Mutating a nanobody against a Hyalangium phosphotransferase

Target, a phosphotransferase from Hyalangium: EDRIAAVIDWEDAAVGDPLSDLACSRVELMCAYGEAAMEAFTAHYLRARGQAVDSEELALWELLVSSAALALMDRWGLEPRLEAARRSKTRVFLDRAAATLSRRDGR

Starting nanobody, numbered sequentially along the chain: EVQLQASGGGFVQPGGSLRLSCAASGSTSSTDIVGWFRQAPGKEREFVSAIISVVGTLSYYADSVKGRFTISRDNSKNTVYLQMNSLRAEDTATYYCAPPGAFLNRRAPEYWGQGTQVTVSS

A model of the two together, with the target as the first chain:
Amino acid sequence: EDRIAAVIDWEDAAVGDPLSDLACSRVELMCAYGEAAMEAFTAHYLRARGQAVDSEELALWELLVSSAALALMDRWGLEPRLEAARRSKTRVFLDRAAATLSRRDGR
Amino acid sequence: EVQLQASGGGFVQPGGSLRLSCAASGSTSSTDIVGWFRQAPGKEREFVSAIISVVGTLSYYADSVKGRFTISRDNSKNTVYLQMNSLRAEDTATYYCAPPGAFLNRRAPEYWGQGTQVTVSS
């Protein structure tokens, strides 16, 4: 179900908002609804945008957002099992982003 | 609430250099994760550089400053520096350093202090 896409301000998505906002949304959706929902949102975002995103810039923002979230998450008051699950999913984003940034050698 | 303070701005000619400092102002503040942002009049605040020093040290730069700017951290002083070389007129802006919360919510005003003005003009 695509109700998640309706929560996002379509004007921001269509105007090409900063990739920091896309990165935050992807991490939040992954944590709340799982990878399938996050990827469906991303596909809708990219169709509305009509232009490709710079994958290295998105990876940079995902790394920054994920690092910040992991550093601050113990202050969010989450139930311990929820925090552990969120840390695990946030780590996935961090590791993917770091790998992308490490492949700058021309692959 | 802003717990980091940027300083070291000034007037400089094109091609010149400046070093900005970002220091923790509270007893509980940390500089393990710090971002530098800048804002020119009439423009949105934009990312400049970040340092992540949790396990080892990783440094990241916006494309517009790569090769000219260097971010570093002095553990003994709990201070992050932004060395800016080969400055250009388009680098003119108010520069801010921000804690990791700013990466999660750039619009929250508590992460942004007064900043430090950098003006590059002949």

All structures and binding effects described here are predicted by computation rather than measured in a laboratory.

1. Q: The starting nanobody is the first reference, meaning the best design so far. Its CDR3 residue R106 hydrogen-bonds to target S20. For predicted binding, is R to T at position 106 an improvement or a regression? A: An improvement, and this design becomes the reference. T106 hydrogen-bonds to the backbone of target D17 and rests against D17 and W61, while binder K66 gains a salt bridge to target D105. Threonine may fit this spot better than a long, charged arginine.

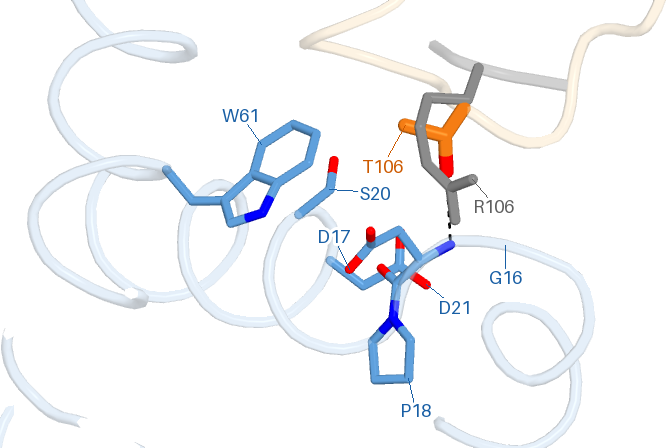
R to T at position 106 near target D17, S20 and W61, with the old side chain gray, the new one orange and target residues blue. These views use one predicted model apiece and draw its polar contacts as dashes; the text follows the consensus of the predictions, so the two can differ.

2. Q: In CDR3, F103 lies against target L64 and A68, and R107 forms a salt bridge with target D21. In what direction, if any, would F to L at position 103 with R to N at position 107 move predicted binding? A: Sharply downward. Both new side chains only graze the target. Leucine probably cannot cover the hydrophobic patch as the ring does, though the two mutations are not separated.

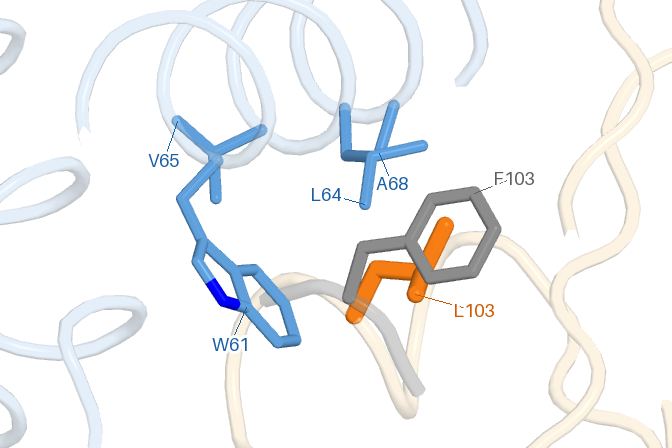
F to L at position 103, with target W61, L64, V65 and A68.

3. Q: I52 in CDR2 contacts target L63 and S67. Does the design with I to Y at position 52 show enhanced predicted affinity over the reference? A: No, greatly diminished. The nanobody can no longer be placed reliably, which suggests that tyrosine is too bulky against this helix.

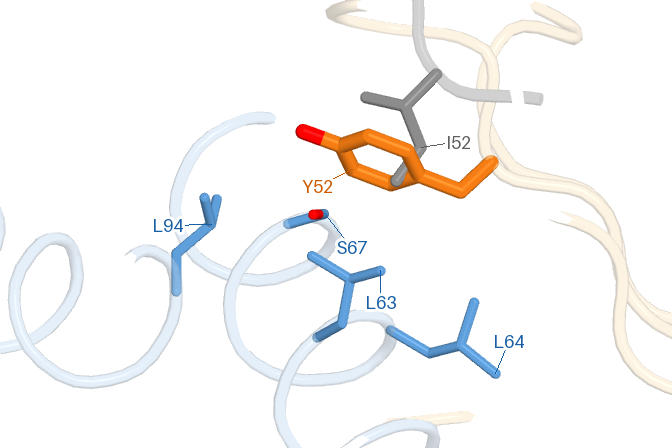
I to Y at position 52, with target L63, L64 and S67.

4. Q: T106 touches target D17 and W61, and R107 touches target G16 and D21. Does T to S at position 106 with R to G at position 107 do anything to predicted binding? A: Yes, it weakens it. S106 only brushes target S20, and G107 makes no lasting contact. Lost packing or a more flexible CDR3 could be responsible.

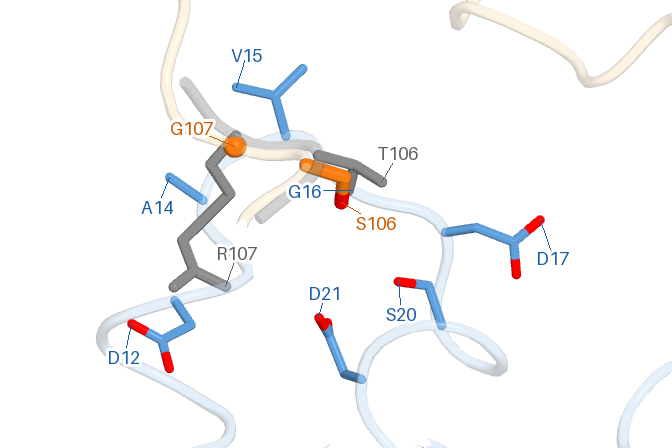
T to S at position 106 and R to G at position 107, with target G16, D17, S20 and D21.

5. Q: P100 in CDR3 rests on target A68, and R107 pairs with target D21. Is P to W at position 100 with R to N at position 107 a predicted improvement or regression? A: A large regression. No dependable binding arrangement emerges. Tryptophan may crowd the helix or reshape a loop that proline stiffens, but its effect is not isolated.

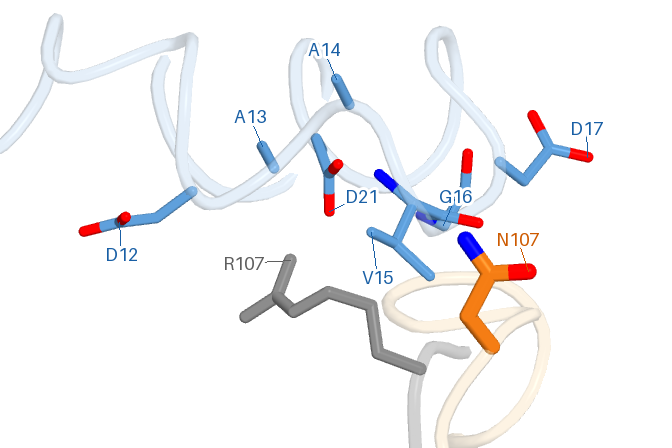
R to N at position 107, overlaid on the reference pose, with target D12, G16, D17 and D21.

6. Q: I33 in CDR1 touches target S67, and R107 pairs with target D21. Which way, if any, would I to W at position 33 with R to N at position 107 move predicted binding? A: Downward. W33 reaches target L64, S67 and A68 and hydrogen-bonds to S67, while N107 has no stable partner. The nanobody shifts, separating binder F37 from target W61 and binder I52 from target L63. The large ring may gain its contacts at the expense of others.

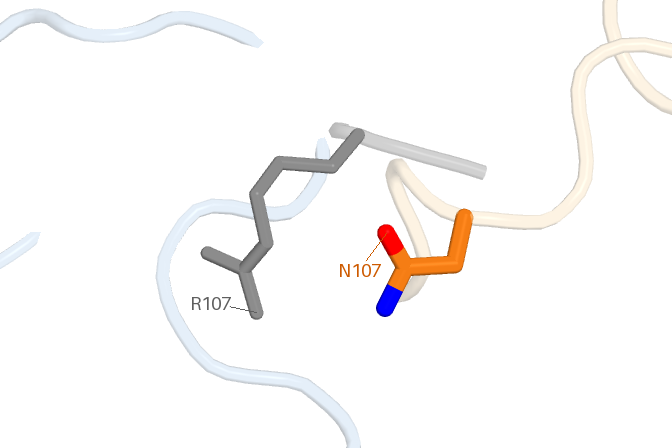
R to N at position 107, with the reference overlaid on the new pose and no target residue near enough to draw.

7. Q: F103 covers target L64 and A68, and its backbone hydrogen-bonds to target S20. Does F to A at position 103 enhance predicted affinity? A: No, it is greatly diminished, and the position of the nanobody becomes uncertain. This mutation stands alone, so it points to the phenyl ring as a hydrophobic anchor.

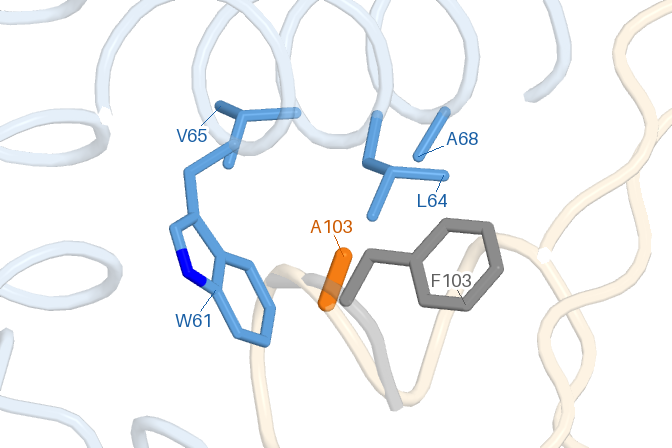
F to A at position 103, with target W61, L64, V65 and A68.

8. Q: I33 and I52 both touch target S67, and I52 also touches target L63. Does I to L at position 33 with I to T at position 52 do anything to predicted binding? A: Not really, it is neutral, and the reference stays. In a shifted pose, L33 meets target L64, S67 and A68, and T52 hydrogen-bonds to S67. Binder F103 loses target A68 and S20, so gains and losses may cancel.

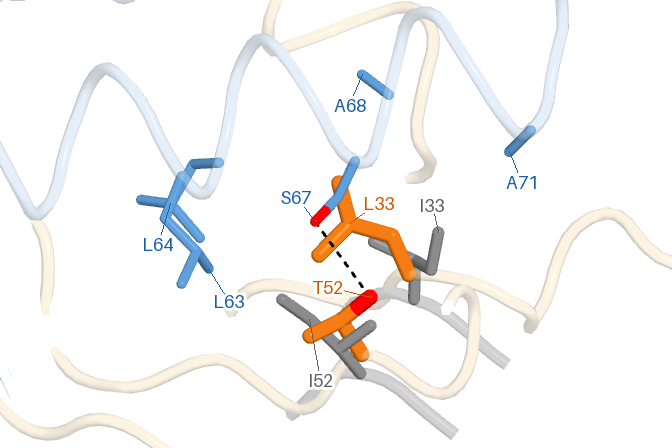
I to L at position 33 and I to T at position 52, with target L63, L64, S67 and A68.

9. Q: I33 sits against target S67, while G101 in CDR3 scarcely reaches target L72. For predicted binding, is I to V at position 33 with G to Q at position 101 an improvement or a regression? A: An improvement, and both mutations enter the reference. V33 keeps the S67 contact, and Q101 lies against L72. In CDR2, V54 gains target S67 and A71, and V55 gains target R91, although some framework contacts fade. Broader coverage of the helices may explain the gain, which cannot be credited to either mutation alone.

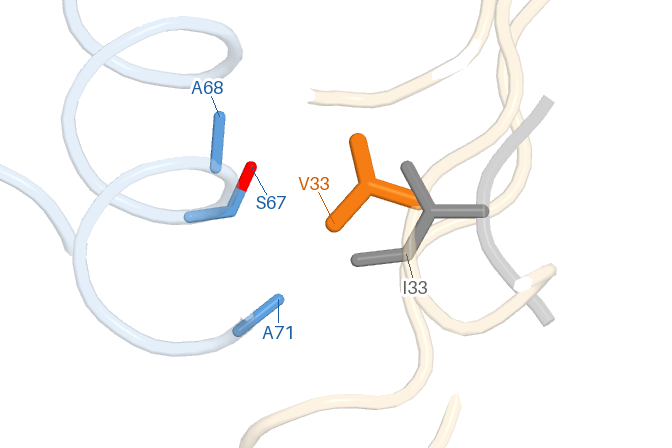
I to V at position 33, with target S67, A68 and A71.

10. Q: In this reference, P100 contacts target A68 and L72, and R107 engages target D12 and D21. In what direction, if any, would P to G at position 100 with R to F at position 107 move predicted binding? A: Steeply downward. Neither new residue holds on to the target, the pose moves, and binder F103 leaves target A68. Glycine may loosen the loop, while phenylalanine is an unlikely partner for aspartates.

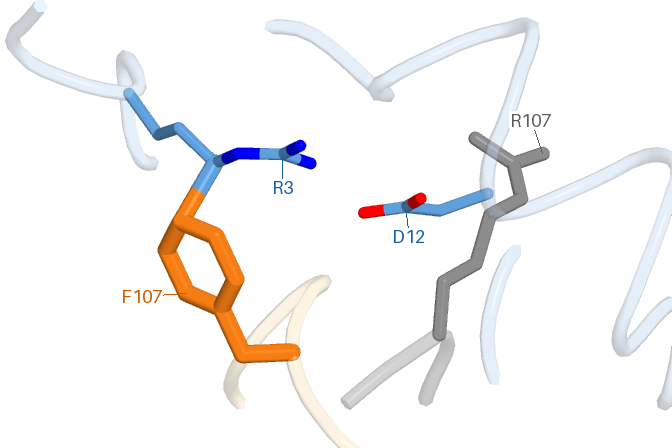
R to F at position 107, with the reference overlaid on the new pose, near target R3 and D12.

11. Q: S30 in CDR1 grazes target R75, and I52 contacts target L63 and S67. Does the design with S to T at position 30 and I to T at position 52 show enhanced predicted affinity? A: No, comparable, so the reference stays. T30 remains peripheral, and T52 keeps S67 but not L63. Threonine, branched like isoleucine, again seems tolerable at position 52.

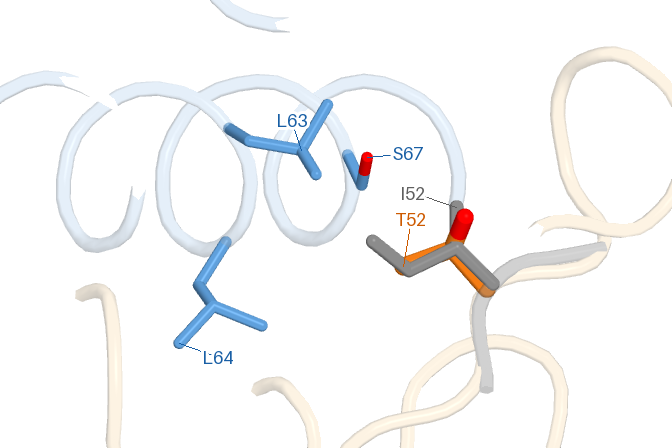
I to T at position 52, with target L63, L64 and S67.

12. Q: R107 engages target D12 and D21, while its CDR3 neighbor A108 has no regular target contact. Does R to N at position 107 with A to R at position 108 do anything to predicted binding? A: Not really, and neither mutation is kept. Neither new residue contacts the target consistently, so the salt bridge appears dispensable, unless R108 compensates by preserving the charge. This suggests that the mutations accompanying N107 account for much of the loss in designs 2, 5 and 6.

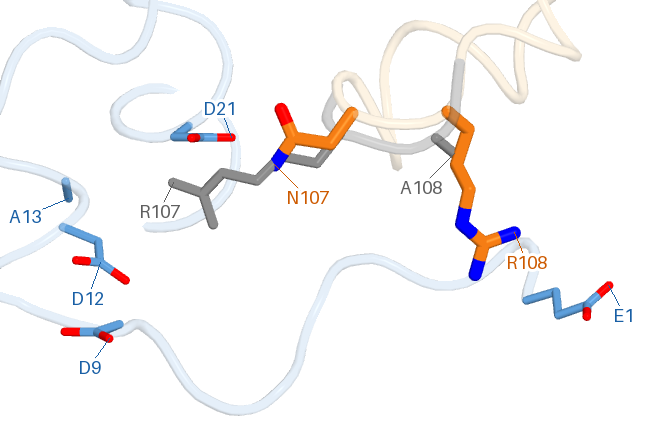
R to N at position 107 and A to R at position 108, with target D9, D12 and D21.

13. Q: F103 nestles against target W61, L64 and A68, and R107 engages target D12 and D21. Is F to Y at position 103 with R to Y at position 107 a predicted improvement or regression? A: A large regression, with no trustworthy placement of the nanobody. A hydroxyl at position 103 may be costly to bury among hydrophobic residues, although Y107 could contribute too.

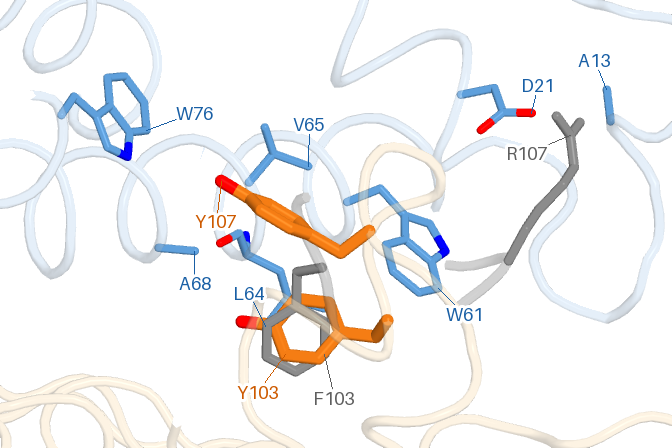
F to Y at position 103 and R to Y at position 107, overlaid on the reference pose, with target D21, W61, L64 and A68.

14. Q: I52 contacts target L63 and S67, and L104 in CDR3 contacts target V65 and A68. Which way, if any, would I to N at position 52 with L to I at position 104 move predicted binding? A: Downward. N52 hydrogen-bonds to S67 but misses L63, and I104 keeps only A68. Binder Y60 also loses target L101. The hydrogen bond apparently does not repay the combined loss of hydrophobic contact.

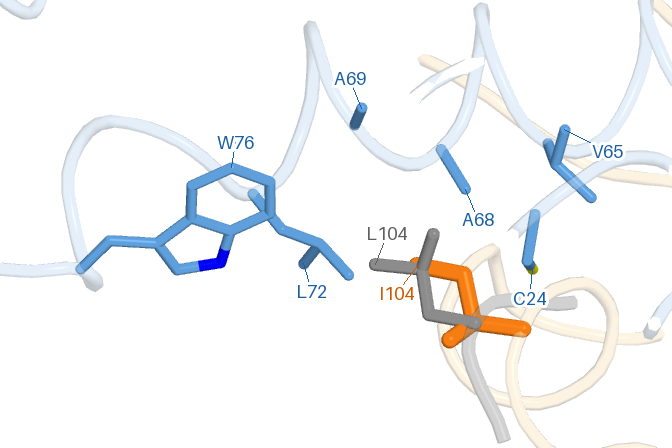
L to I at position 104, with target V65, A68 and A69.

15. Q: I52 contacts target L63 and S67, and T106 now hydrogen-bonds to target S20. Does the design with I to L at position 52 and T to Y at position 106 show enhanced predicted affinity? A: Yes, enhanced, and it becomes the reference. L52 adds target L64 to the existing contacts, Y106 spreads across target P18, S20 and W61, and binder F47 regains target L64. Fuller packing is a plausible cause, though each mutation's share is unknown.

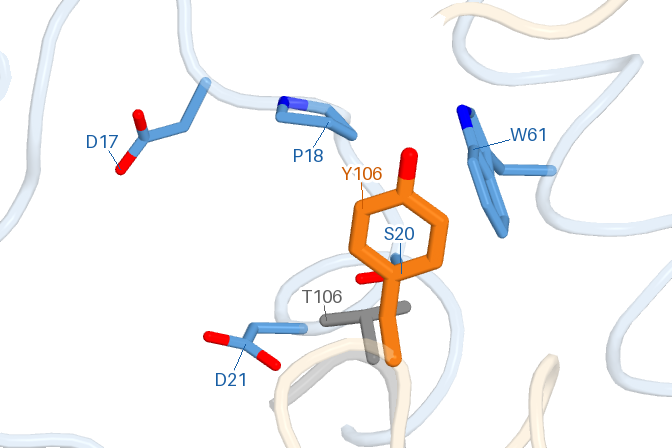
T to Y at position 106, with target P18, S20 and W61.

16. Q: T28 in CDR1 only skims target R75. Does T to G at position 28 do anything to predicted binding? A: Not really, and the reference stays. G28 is just as marginal, so this side chain probably contributes little.

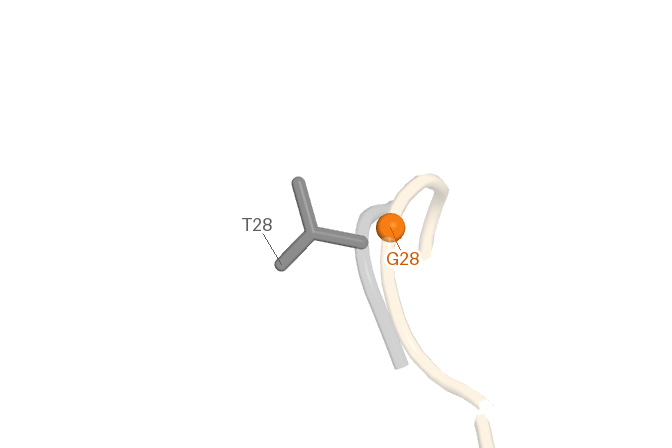
T to G at position 28, with no target residue near enough to draw.

17. Q: P100 rests on target A68 and L72, and Y106 on target P18, S20 and W61. For predicted binding, is P to D at position 100 with Y to W at position 106 an improvement or a regression? A: A large regression. The nanobody moves, putting D100 against target H44 and W106 against target E28, L29 and Y33, while binder L52 leaves target L64 and S67. Either a charge on the hydrophobic patch or the larger ring could displace it.

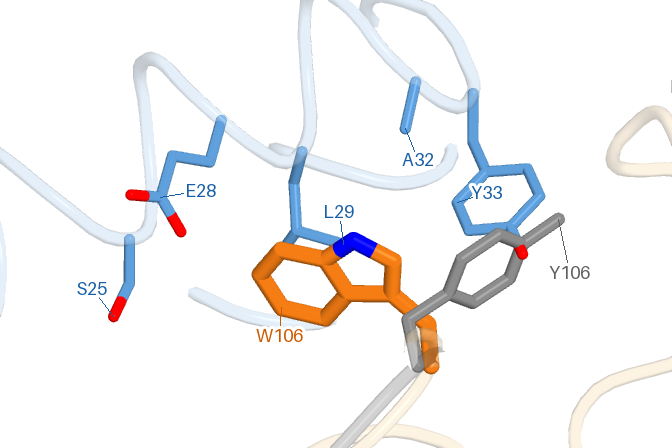
Y to W at position 106, with the reference overlaid on the new pose, near target E28, L29 and Y33.

18. Q: T28 makes only glancing contact with target R75. In what direction, if any, would T to R at position 28 move predicted binding? A: No direction; it stays put, and so does the reference. The backbone of R28 hydrogen-bonds to R75, and binder Q101 gains a hydrogen bond to target D2. These contacts do not translate into a better result.

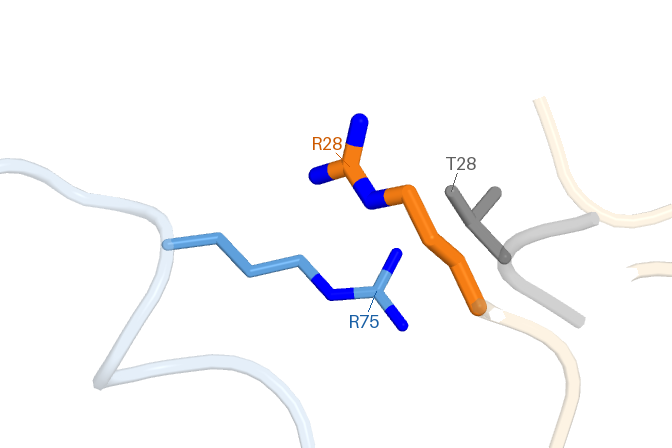
T to R at position 28, with target R75.

The best design overall is design 15, which carries V33, L52, Q101 and Y106. It is predicted to bind far better than the starting nanobody, with a confidently modelled interface.

Final sequence: EVQLQASGGGFVQPGGSLRLSCAASGSTSSTDVVGWFRQAPGKEREFVSAILSVVGTLSYYADSVKGRFTISRDNSKNTVYLQMNSLRAEDTATYYCAPPQAFLNYRAPEYWGQGTQVTVSS

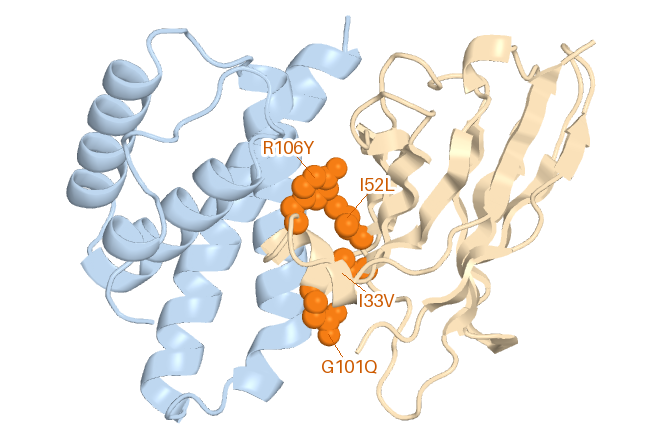
The final complex, with the target pale blue, the nanobody pale orange and side chains that differ from the start as orange spheres.

The predictions favor a binder that covers the largely hydrophobic target helix from L60 to L72. In CDR3, they favor phenylalanine at position 103 on target L64 and A68, flanked by P100 and L104, with Q101 reaching target L72 and Y106 spanning target P18, S20 and W61. Around target S67, they favor modest aliphatic side chains such as binder V33, L52 and V54, with threonine tolerated at position 52. The framework contributes too: F37, F47 and Y60 meet target W61, L60, L64, L63 and L101, and K66 pairs with target D105.

The predictions disfavor alanine at position 103 and tyrosine at position 52 most clearly. Every other replacement of binder F103 or P100, and tryptophan at position 33, also fares poorly, though only in paired mutations. Binder R107, which pairs with target D17 in the final model, appears less critical than the hydrophobic core, and the peripheral mutations at position 28 bring no predicted gain.